# Side-chain swaps in an antibody Fv against a Flavobacteriaceae very-short-patch-repair endonuclease

Target endonuclease: MHDGATPSVFRNAAKLRVSMTETELKLWEYLKIKPLGFKFRRQHPIGGFVLDFYCHKLKLSIEIDGGYHLTKEQTEKDKIRTNYLSEIGISEIRFTNEQVLNKYDNVIENVNSKLRAGLPL

Starting Fv: VH: QVQLVQSGAEVKKPGASVKVSCKASGYTFTKGFIHWVRQAPGQGLEWVGWIWPVFGNTFYAQKFRGRVTMTRDTSISTAYMELSRLRSDDTAVYYCARLRYSGGAHYLDYWGRGTLVTVSS VL: QAVLTQPPSVSGAPGQRVTISCTGSSSDEEVEEYIHWYQQLPGTAPKLLIYGNNKRPSGVPDRFSGSKSGTSASLAITGLQAEDEADYYCQSTDFFLLIAVFGGGTQLTVL

In silico complex, binder last:
């Protein structure tokens, strides 16, 4: 139950779902078909963050790094984010916009490698 | 040793505001979430919301939306909860508590001793 | 969102075993399916008693135990003692938004 004031985390998730980039849409077209049976959610809130694509069964986050002009402050916050996700058991793989647009087959193979590792023996 | 030291009791009139503080020691303040929980006399525990000190982001229970503001000062390891437009049914003990992750779960492992806020005409 | 239901009161004589139930409604596999228990002695702050359904923090006697099956969790207290007279709350945390949900509390009376 999401009673009370709209949380900053929840508000950010809703805003991001409305404004997906071309690269996010391209990757989502693959992820939405539940590749190898794994369900992904887009713009999914976890703790104090919003993840681009998240599979809970694998605790796997797939991120597309937009904006490569990182300040020192943003680099430090990104490290804290990664450390928190790791502490709660979430693995993260990251791609650039250029990789998704221009090296799409390699992106998909990387994703599938992670999915295959999560299949039952 | 983890400690959460809260500010002293407050007596307020309806319509006023109160700001309760919670000073943390014995751990890295910015790592953990601080939750606020209240308890009216003779009643159960009621969750108010949380703040994540490293980012300052918050999430409030719907009941308190528009009346509660949670902030922090990381330089003195202190979290704050301000409740405005007070009414008599806001009379309660207000607790801060640290959120811990361990064994696959999030729970409130250390609590402040509480701050009694009395709202009377 | 989950609602946690506890009996409002339970009682037992010294030396006996009592249980306190905590029944939820959530079956969403994407949220934490863990119940935590807090003891609140009269006039004091809540204190963590059990976390992660069945784990006991350091300093909590082994006569306190927790269990969970499906949507039903239970706190058991064996060898009941006078100092166990308190209010007991179950609590769960939403994995995604970290919402803390408390049961209504159970007043334990030691006869």
């Amino acid at each position: 139950m999401h009673d009370g004031a709209t949380p900053s985390v929840f508000r950010n998730a809703a805003k991001l779902r409305v404004s997906m980039t071309e690269t996010e849409l391209k990757l989502w077209e693959y992820l939405k078909i539940k590749p190898l049976g794994f369900k992904f959610r887009r713009q999914h809130p976890i703790g104090g963050f919003v993840l681009d694509f998240y599979c809970h069964k694998l605790k796997l986050s797939i991120e597309i790094d937009g904006g490569y002009h990182l300040t020192k402050e943003q680099t430090e916050k990104d490290k804290i984010r990664t450390n928190y996700l790791s502490e709660i058991g979430i693995s993260e793989i990251r791609f650039t916009n250029e990789q998704v647009l221009n090296k799409y087959d390699n992106v998909i193979e990387n994703v599938n490698s992670k999915l295959r590792a999560g299949l039952p023996l | 040793q983890v400690q959460l030291v809260q500010s002293g009791a407050e007596v307020k009139k309806p319509g006023a505001s109160v700001k309760v503080s919670c000073k943390a020691s014995g751990y890295t303040f910015t790592k953990g979430f601080i939750h606020w929980v209240r308890q009216a006399p003779g009643q159960g525990l009621e969750w108010v919301g949380w703040i994540w000190p490293v980012f300052g982001n918050t999430f409030y229970a719907q009941k308190f939306r528009g009346r509660v503001t949670m902030t922090r000062d990381t330089s003195i390891s202190t979290a704050y909860m301000e409740l405005s437009r007070l009414r008599s049914d806001d009379t309660a003990v207000y607790y801060c508590a640290r959120l811990r992750y361990s064994g696959g779960a999030h729970y409130l492992d250390y609590w402040g001793r509480g701050t009694l806020v009395t709202v009377s005409s | 969102q989950a609602v946690l239901t506890q009996p409002p009161s339970v009682s037992g004589a010294p030396g006996q075993r009592v249980t306190i139930s905590c029944t939820g409604s959530s079956s969403d596999e994407e949220v934490e399916e863990y119940i935590h228990w807090y003891q609140q002695l009269p006039g004091t702050a809540p204190k963590l008693l059990i976390y992660g359904n069945n784990k006991r923090p350091s300093g909590v006697p082994d006569r306190f135990s927790g269990s969970k099956s499906g949507t039903s969790a239970s706190l058991a207290i064996t060898g009941l003692q006078a100092e166990d007279e308190a209010d007991y709350y179950c609590q769960s945390t939403d994995f995604f938004l970290l919402i803390a949900v408390f049961g209504g509390g159970t007043q334990l009376t030691v006869l």

The site centres on the target's H44 to F49 stretch, which runs through strand and loop, with Y54, H56 and the positively charged R41 nearby. A helical face carrying K77, I80, Y84, E87 and I88 extends it. VL mainly covers the H44 side, and VH covers F49 and the helix.

Binder residues are marked VH or VL, and unmarked ones belong to the target. Numbering is sequential along each chain, with no antibody scheme applied. All structures and binding effects here are computed, not measured.

## CDR-L3 and CDR-H2 along the central stretch

VL F96L is expected to lower affinity for the target sharply. In the starting design, this CDR-L3 phenylalanine rests against H44, I46 and Y54 while its backbone hydrogen-bonds to that of G47. Leucine is still hydrophobic, but the design yields no reliable pose, which suggests that a greasy side chain alone does not satisfy this spot. The start remains the incumbent, meaning the best design so far.

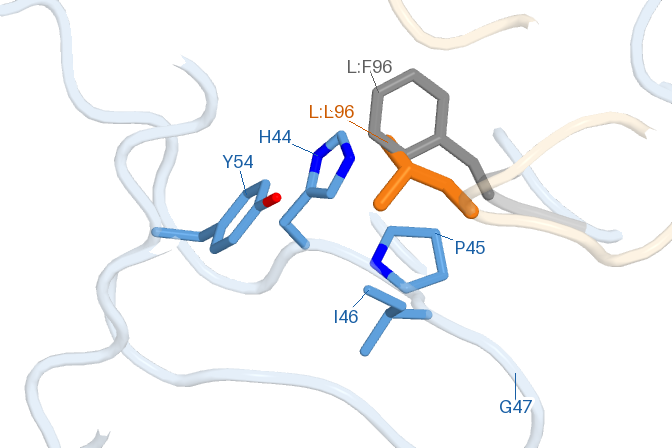
VL F96L, with the old side chain in gray, the new one in orange, and target H44, P45, I46, G47 and Y54 in blue. These views use one predicted model apiece and draw its polar contacts as dashes; the text follows the consensus of the predictions, so the two can differ.

Given VL L97K, the model expects essentially unaltered binding. The leucine lies against P45, whereas lysine only grazes it. The Fv shifts and VH F33 picks up G47, perhaps offsetting the loss. With no clear gain, the swap is not kept.

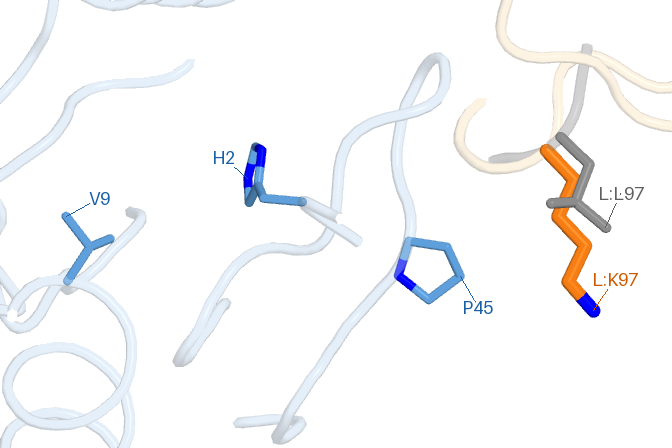
VL L97K beside target H2, V9 and P45.

For VH W52S, the predicted change in binding is a large decrease. This CDR-H2 tryptophan spans G48, F49 and Y84, linking the central stretch to the helix. The serine design cannot be placed with confidence, plausibly because so small a side chain leaves that aromatic patch uncovered.

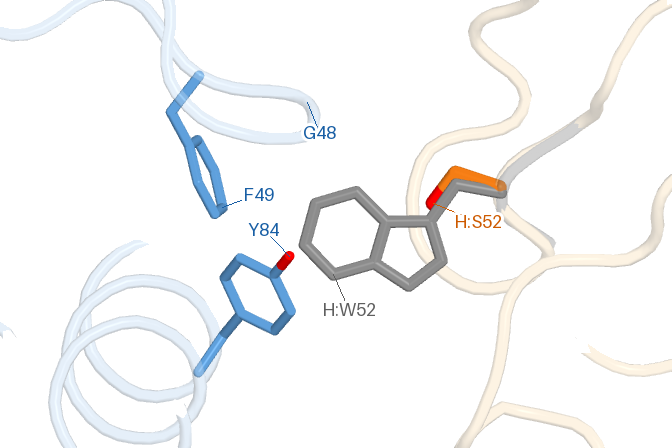
VH W52S laid onto the incumbent's pose, with target G48, F49 and Y84.

VL F96W is expected to cost a great deal of affinity. Tryptophan keeps an aromatic ring where phenylalanine meets H44, I46 and Y54, yet no dependable pose emerges. One reading is that the larger ring is hard to fit while the backbone stays close enough to bond with G47.

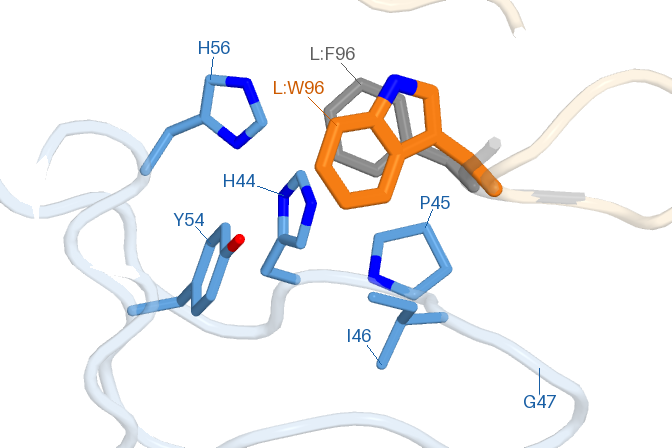
VL F96W among target H44, P45, I46, G47, Y54 and H56.

With VH W52D, the model expects diminished binding. Aspartate puts a short, charged group where the indole covers G48, F49 and Y84, and the pose becomes uncertain. Lost ring packing is again the likely cause, though the contacts do not explain why the penalty is milder than for serine.

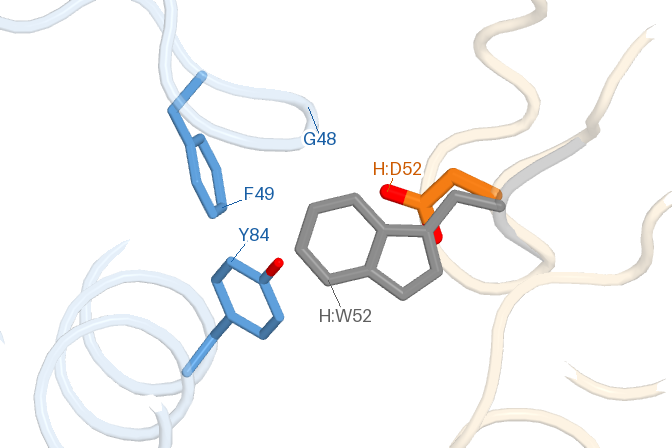
VH W52D overlaid on the incumbent's pose, near target G48, F49 and Y84.

## Around R41 and H56

The computed effect of VL E30R is a steep fall in binding. The CDR-L1 glutamate forms a salt bridge with R41 and leans on H56. Arginine would face R41 with a like charge, so repulsion probably replaces attraction, and the model finds no convincing placement.

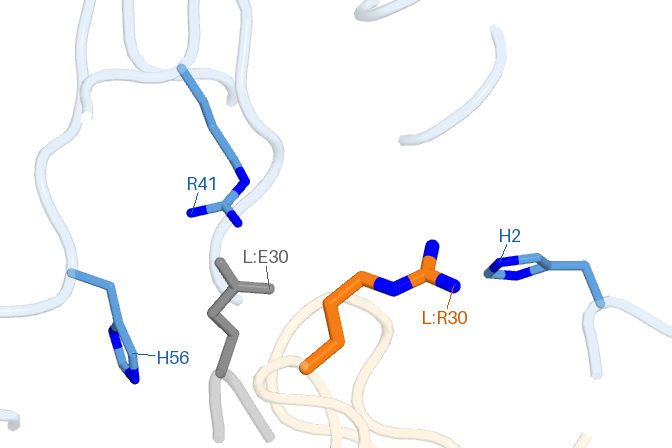
VL E30R laid onto the incumbent's pose, with target H2, R41 and H56.

VL F95L is expected to lower affinity. The phenylalanine sits among I46, H56 and I88, where strand and helix residues come together. There is no trustworthy pose for the leucine design, but a shorter, branched side chain may be unable to fill the space a flat ring does.

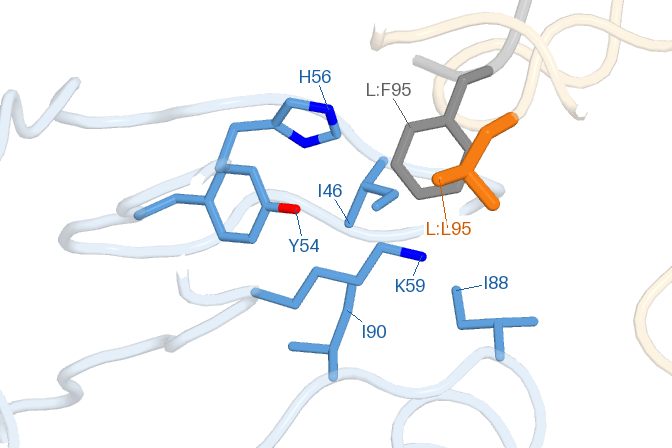
VL F95L among target I46, Y54, H56, K59, I88 and I90.

## The helical face and the H44 patch

Given VH W52F, predicted binding is about the same. Phenylalanine holds on to F49 but gives up G48 and Y84, and as the pose shifts, VL F95 loses I88. Set beside serine and aspartate, this suggests that an aromatic ring against F49 is the important part of the job. The incumbent keeps its tryptophan.

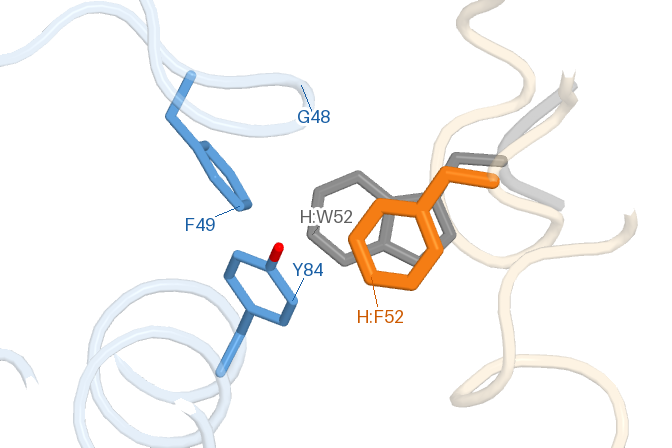
VH W52F next to target G48, F49 and Y84.

For VH V54L, the modelled change is a large decrease in binding. Valine touches I80 on the helix, while the leucine design has no well-defined pose. Both are hydrophobic, so the compact, beta-branched shape of valine may matter, although the contacts alone do not account for so big a drop.

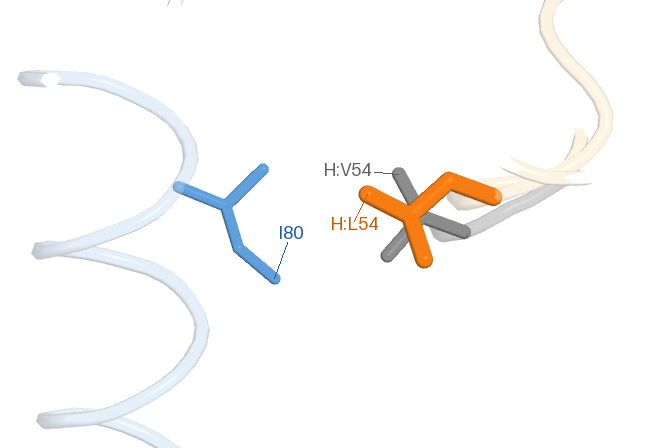
VH V54L beside target I80.

VL F96R is expected to weaken affinity severely. The ring against H44, I46 and Y54 becomes a long, positively charged side chain, and the complex is no longer modelled reliably. Its size may be a problem, as may its charge so near R41.

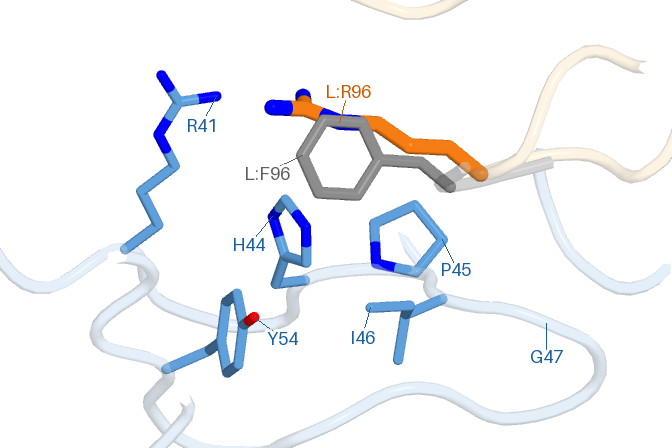
VL F96R with target R41, H44, P45, I46, G47 and Y54.

With VH Y101G, the model expects greatly diminished binding. This CDR-H3 tyrosine lies across E87 and I88. Glycine removes the side chain and probably loosens the loop, either of which could explain why no firm pose is found.

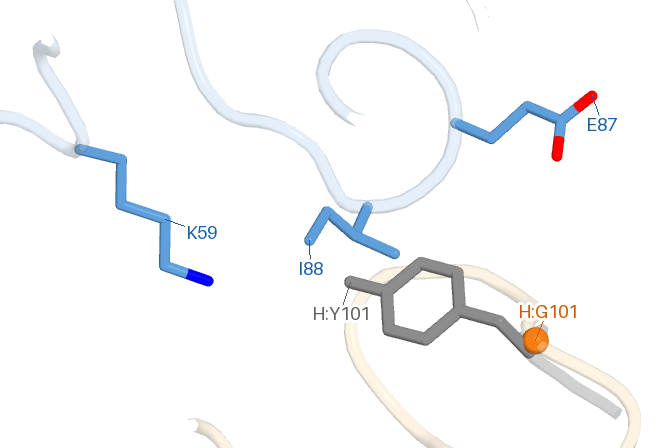
VH Y101G near target K59, E87 and I88.

For VL F96D, the predicted change in binding is a large increase. Aspartate gives up the ring's packing against I46 and Y54, but it stays against H44, adds a hydrogen bond to it, and preserves the backbone bond with G47. The Fv shifts, so that VL E30 gains a backbone hydrogen bond with H56 and VH N57 loses its bond to the G48 backbone.

Taken with leucine, tryptophan and arginine, this suggests that a spot that looks like an aromatic pocket prefers a short hydrogen-bond acceptor for H44. Nearby R41 may also favor the negative charge, though no salt bridge between them appears. This design becomes the incumbent.

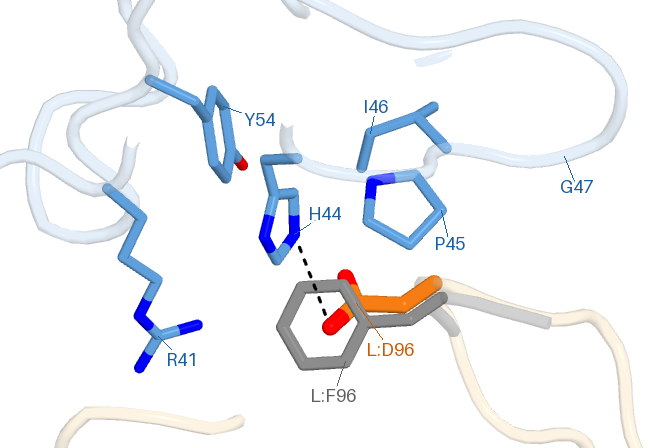
VL F96D with target R41, H44, P45, I46, G47 and Y54.

## CDR-H2 and CDR-H3 from K77 to I88

On that background, VH F55L is expected to raise affinity. Leucine meets F49, K77 and I80, just as phenylalanine does. The differences lie elsewhere: VH W52 reaches I80, VL D96 picks up I46, and VL L98 lets go of G47. The smaller side chain may allow its neighbours to settle more snugly against the helix. The incumbent now carries both VL F96D and VH F55L.

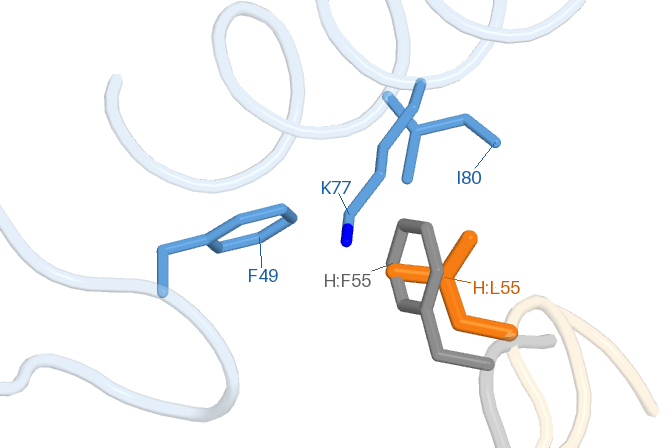
VH F55L among target F49, K77 and I80.

Given VH Y101F, the model expects much weaker binding. Only a hydroxyl is removed, yet the ring leaves E87 and I88 for G89, the pose moves, and VL D96 loses its packing against H44. The hydroxyl may help position the ring, but no hydrogen bond from it is seen, so the mechanism is unclear.

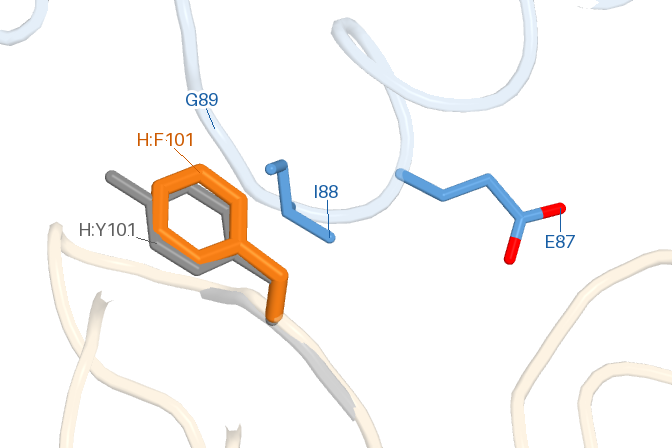
VH Y101F, with the incumbent laid onto the new pose, beside target E87, I88 and G89.

For VH S102A, the computed change in binding is essentially none. Neither serine nor alanine makes a persistent contact with the target, which fits a neutral result even though the pose shifts. Serine stays.

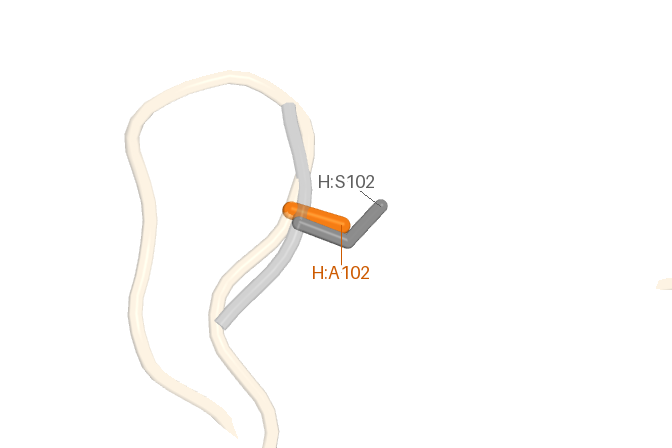
VH S102A, with no target residue close enough to draw.

VH V54W is expected to lower affinity. Tryptophan still touches I80, but the pose shifts and the extra bulk gains no new partner. As with leucine, the likely lesson is that this position suits a compact side chain, and valine is retained.

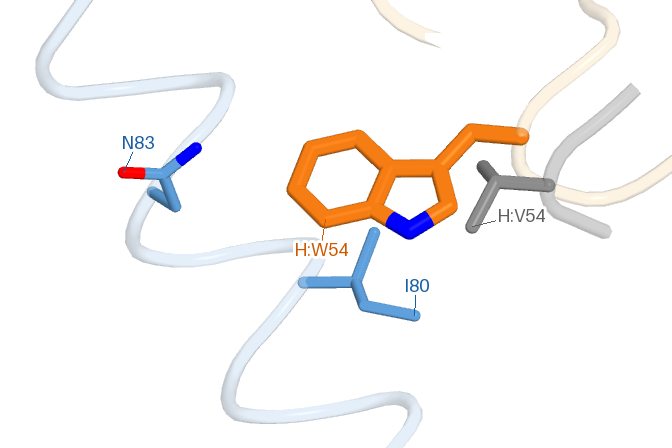
VH V54W beside target I80 and N83.

## The interface as a whole

The best design overall combines VL F96D and VH F55L: VH: QVQLVQSGAEVKKPGASVKVSCKASGYTFTKGFIHWVRQAPGQGLEWVGWIWPVLGNTFYAQKFRGRVTMTRDTSISTAYMELSRLRSDDTAVYYCARLRYSGGAHYLDYWGRGTLVTVSS VL: QAVLTQPPSVSGAPGQRVTISCTGSSSDEEVEEYIHWYQQLPGTAPKLLIYGNNKRPSGVPDRFSGSKSGTSASLAITGLQAEDEADYYCQSTDFDLLIAVFGGGTQLTVL

It is predicted to bind far better than the start, with moderate confidence in the modelled interface. In that model, VL D28 and VL E30 both form salt bridges with R41, and VL E30 also pairs with K39. Near the target's N-terminus, VH F59 meets P7 and F10, VL L97 meets F10, and framework residue VH R65 touches A5.

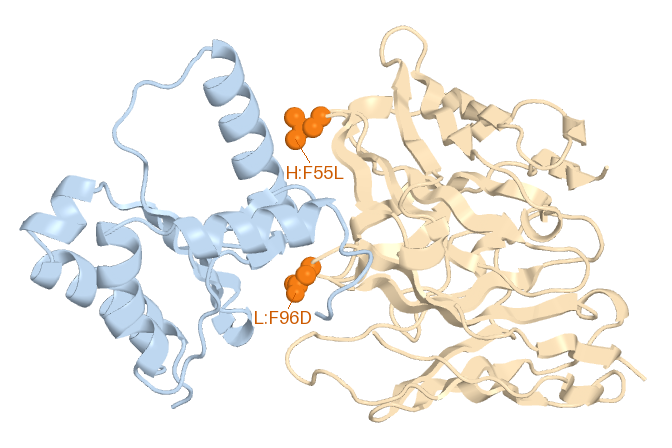
The whole final complex, with the target in pale blue, the binder in pale orange, and the side chains changed by VL F96D and VH F55L as orange spheres.

On the H44 side, the predictions favor aspartate at VL 96, hydrogen-bonded to H44 with its backbone paired to G47. They also favor an acidic residue at VL 30 facing R41, and phenylalanine at VL 95 against I46, H56 and I88. Toward the helix, they favor an aromatic ring at VH 52 over F49, compact valine at VH 54, leucine over phenylalanine at VH 55, and tyrosine at VH 101 against E87 and I88. VL 97 and VH 102 each tolerate the one swap tried.

The choices to avoid, by the same predictions, are positive charge at VL 30 or VL 96, bulky hydrophobic residues at VL 96, leucine at VL 95, small polar residues at VH 52, extra bulk at VH 54, and trimming VH Y101 by even its hydroxyl.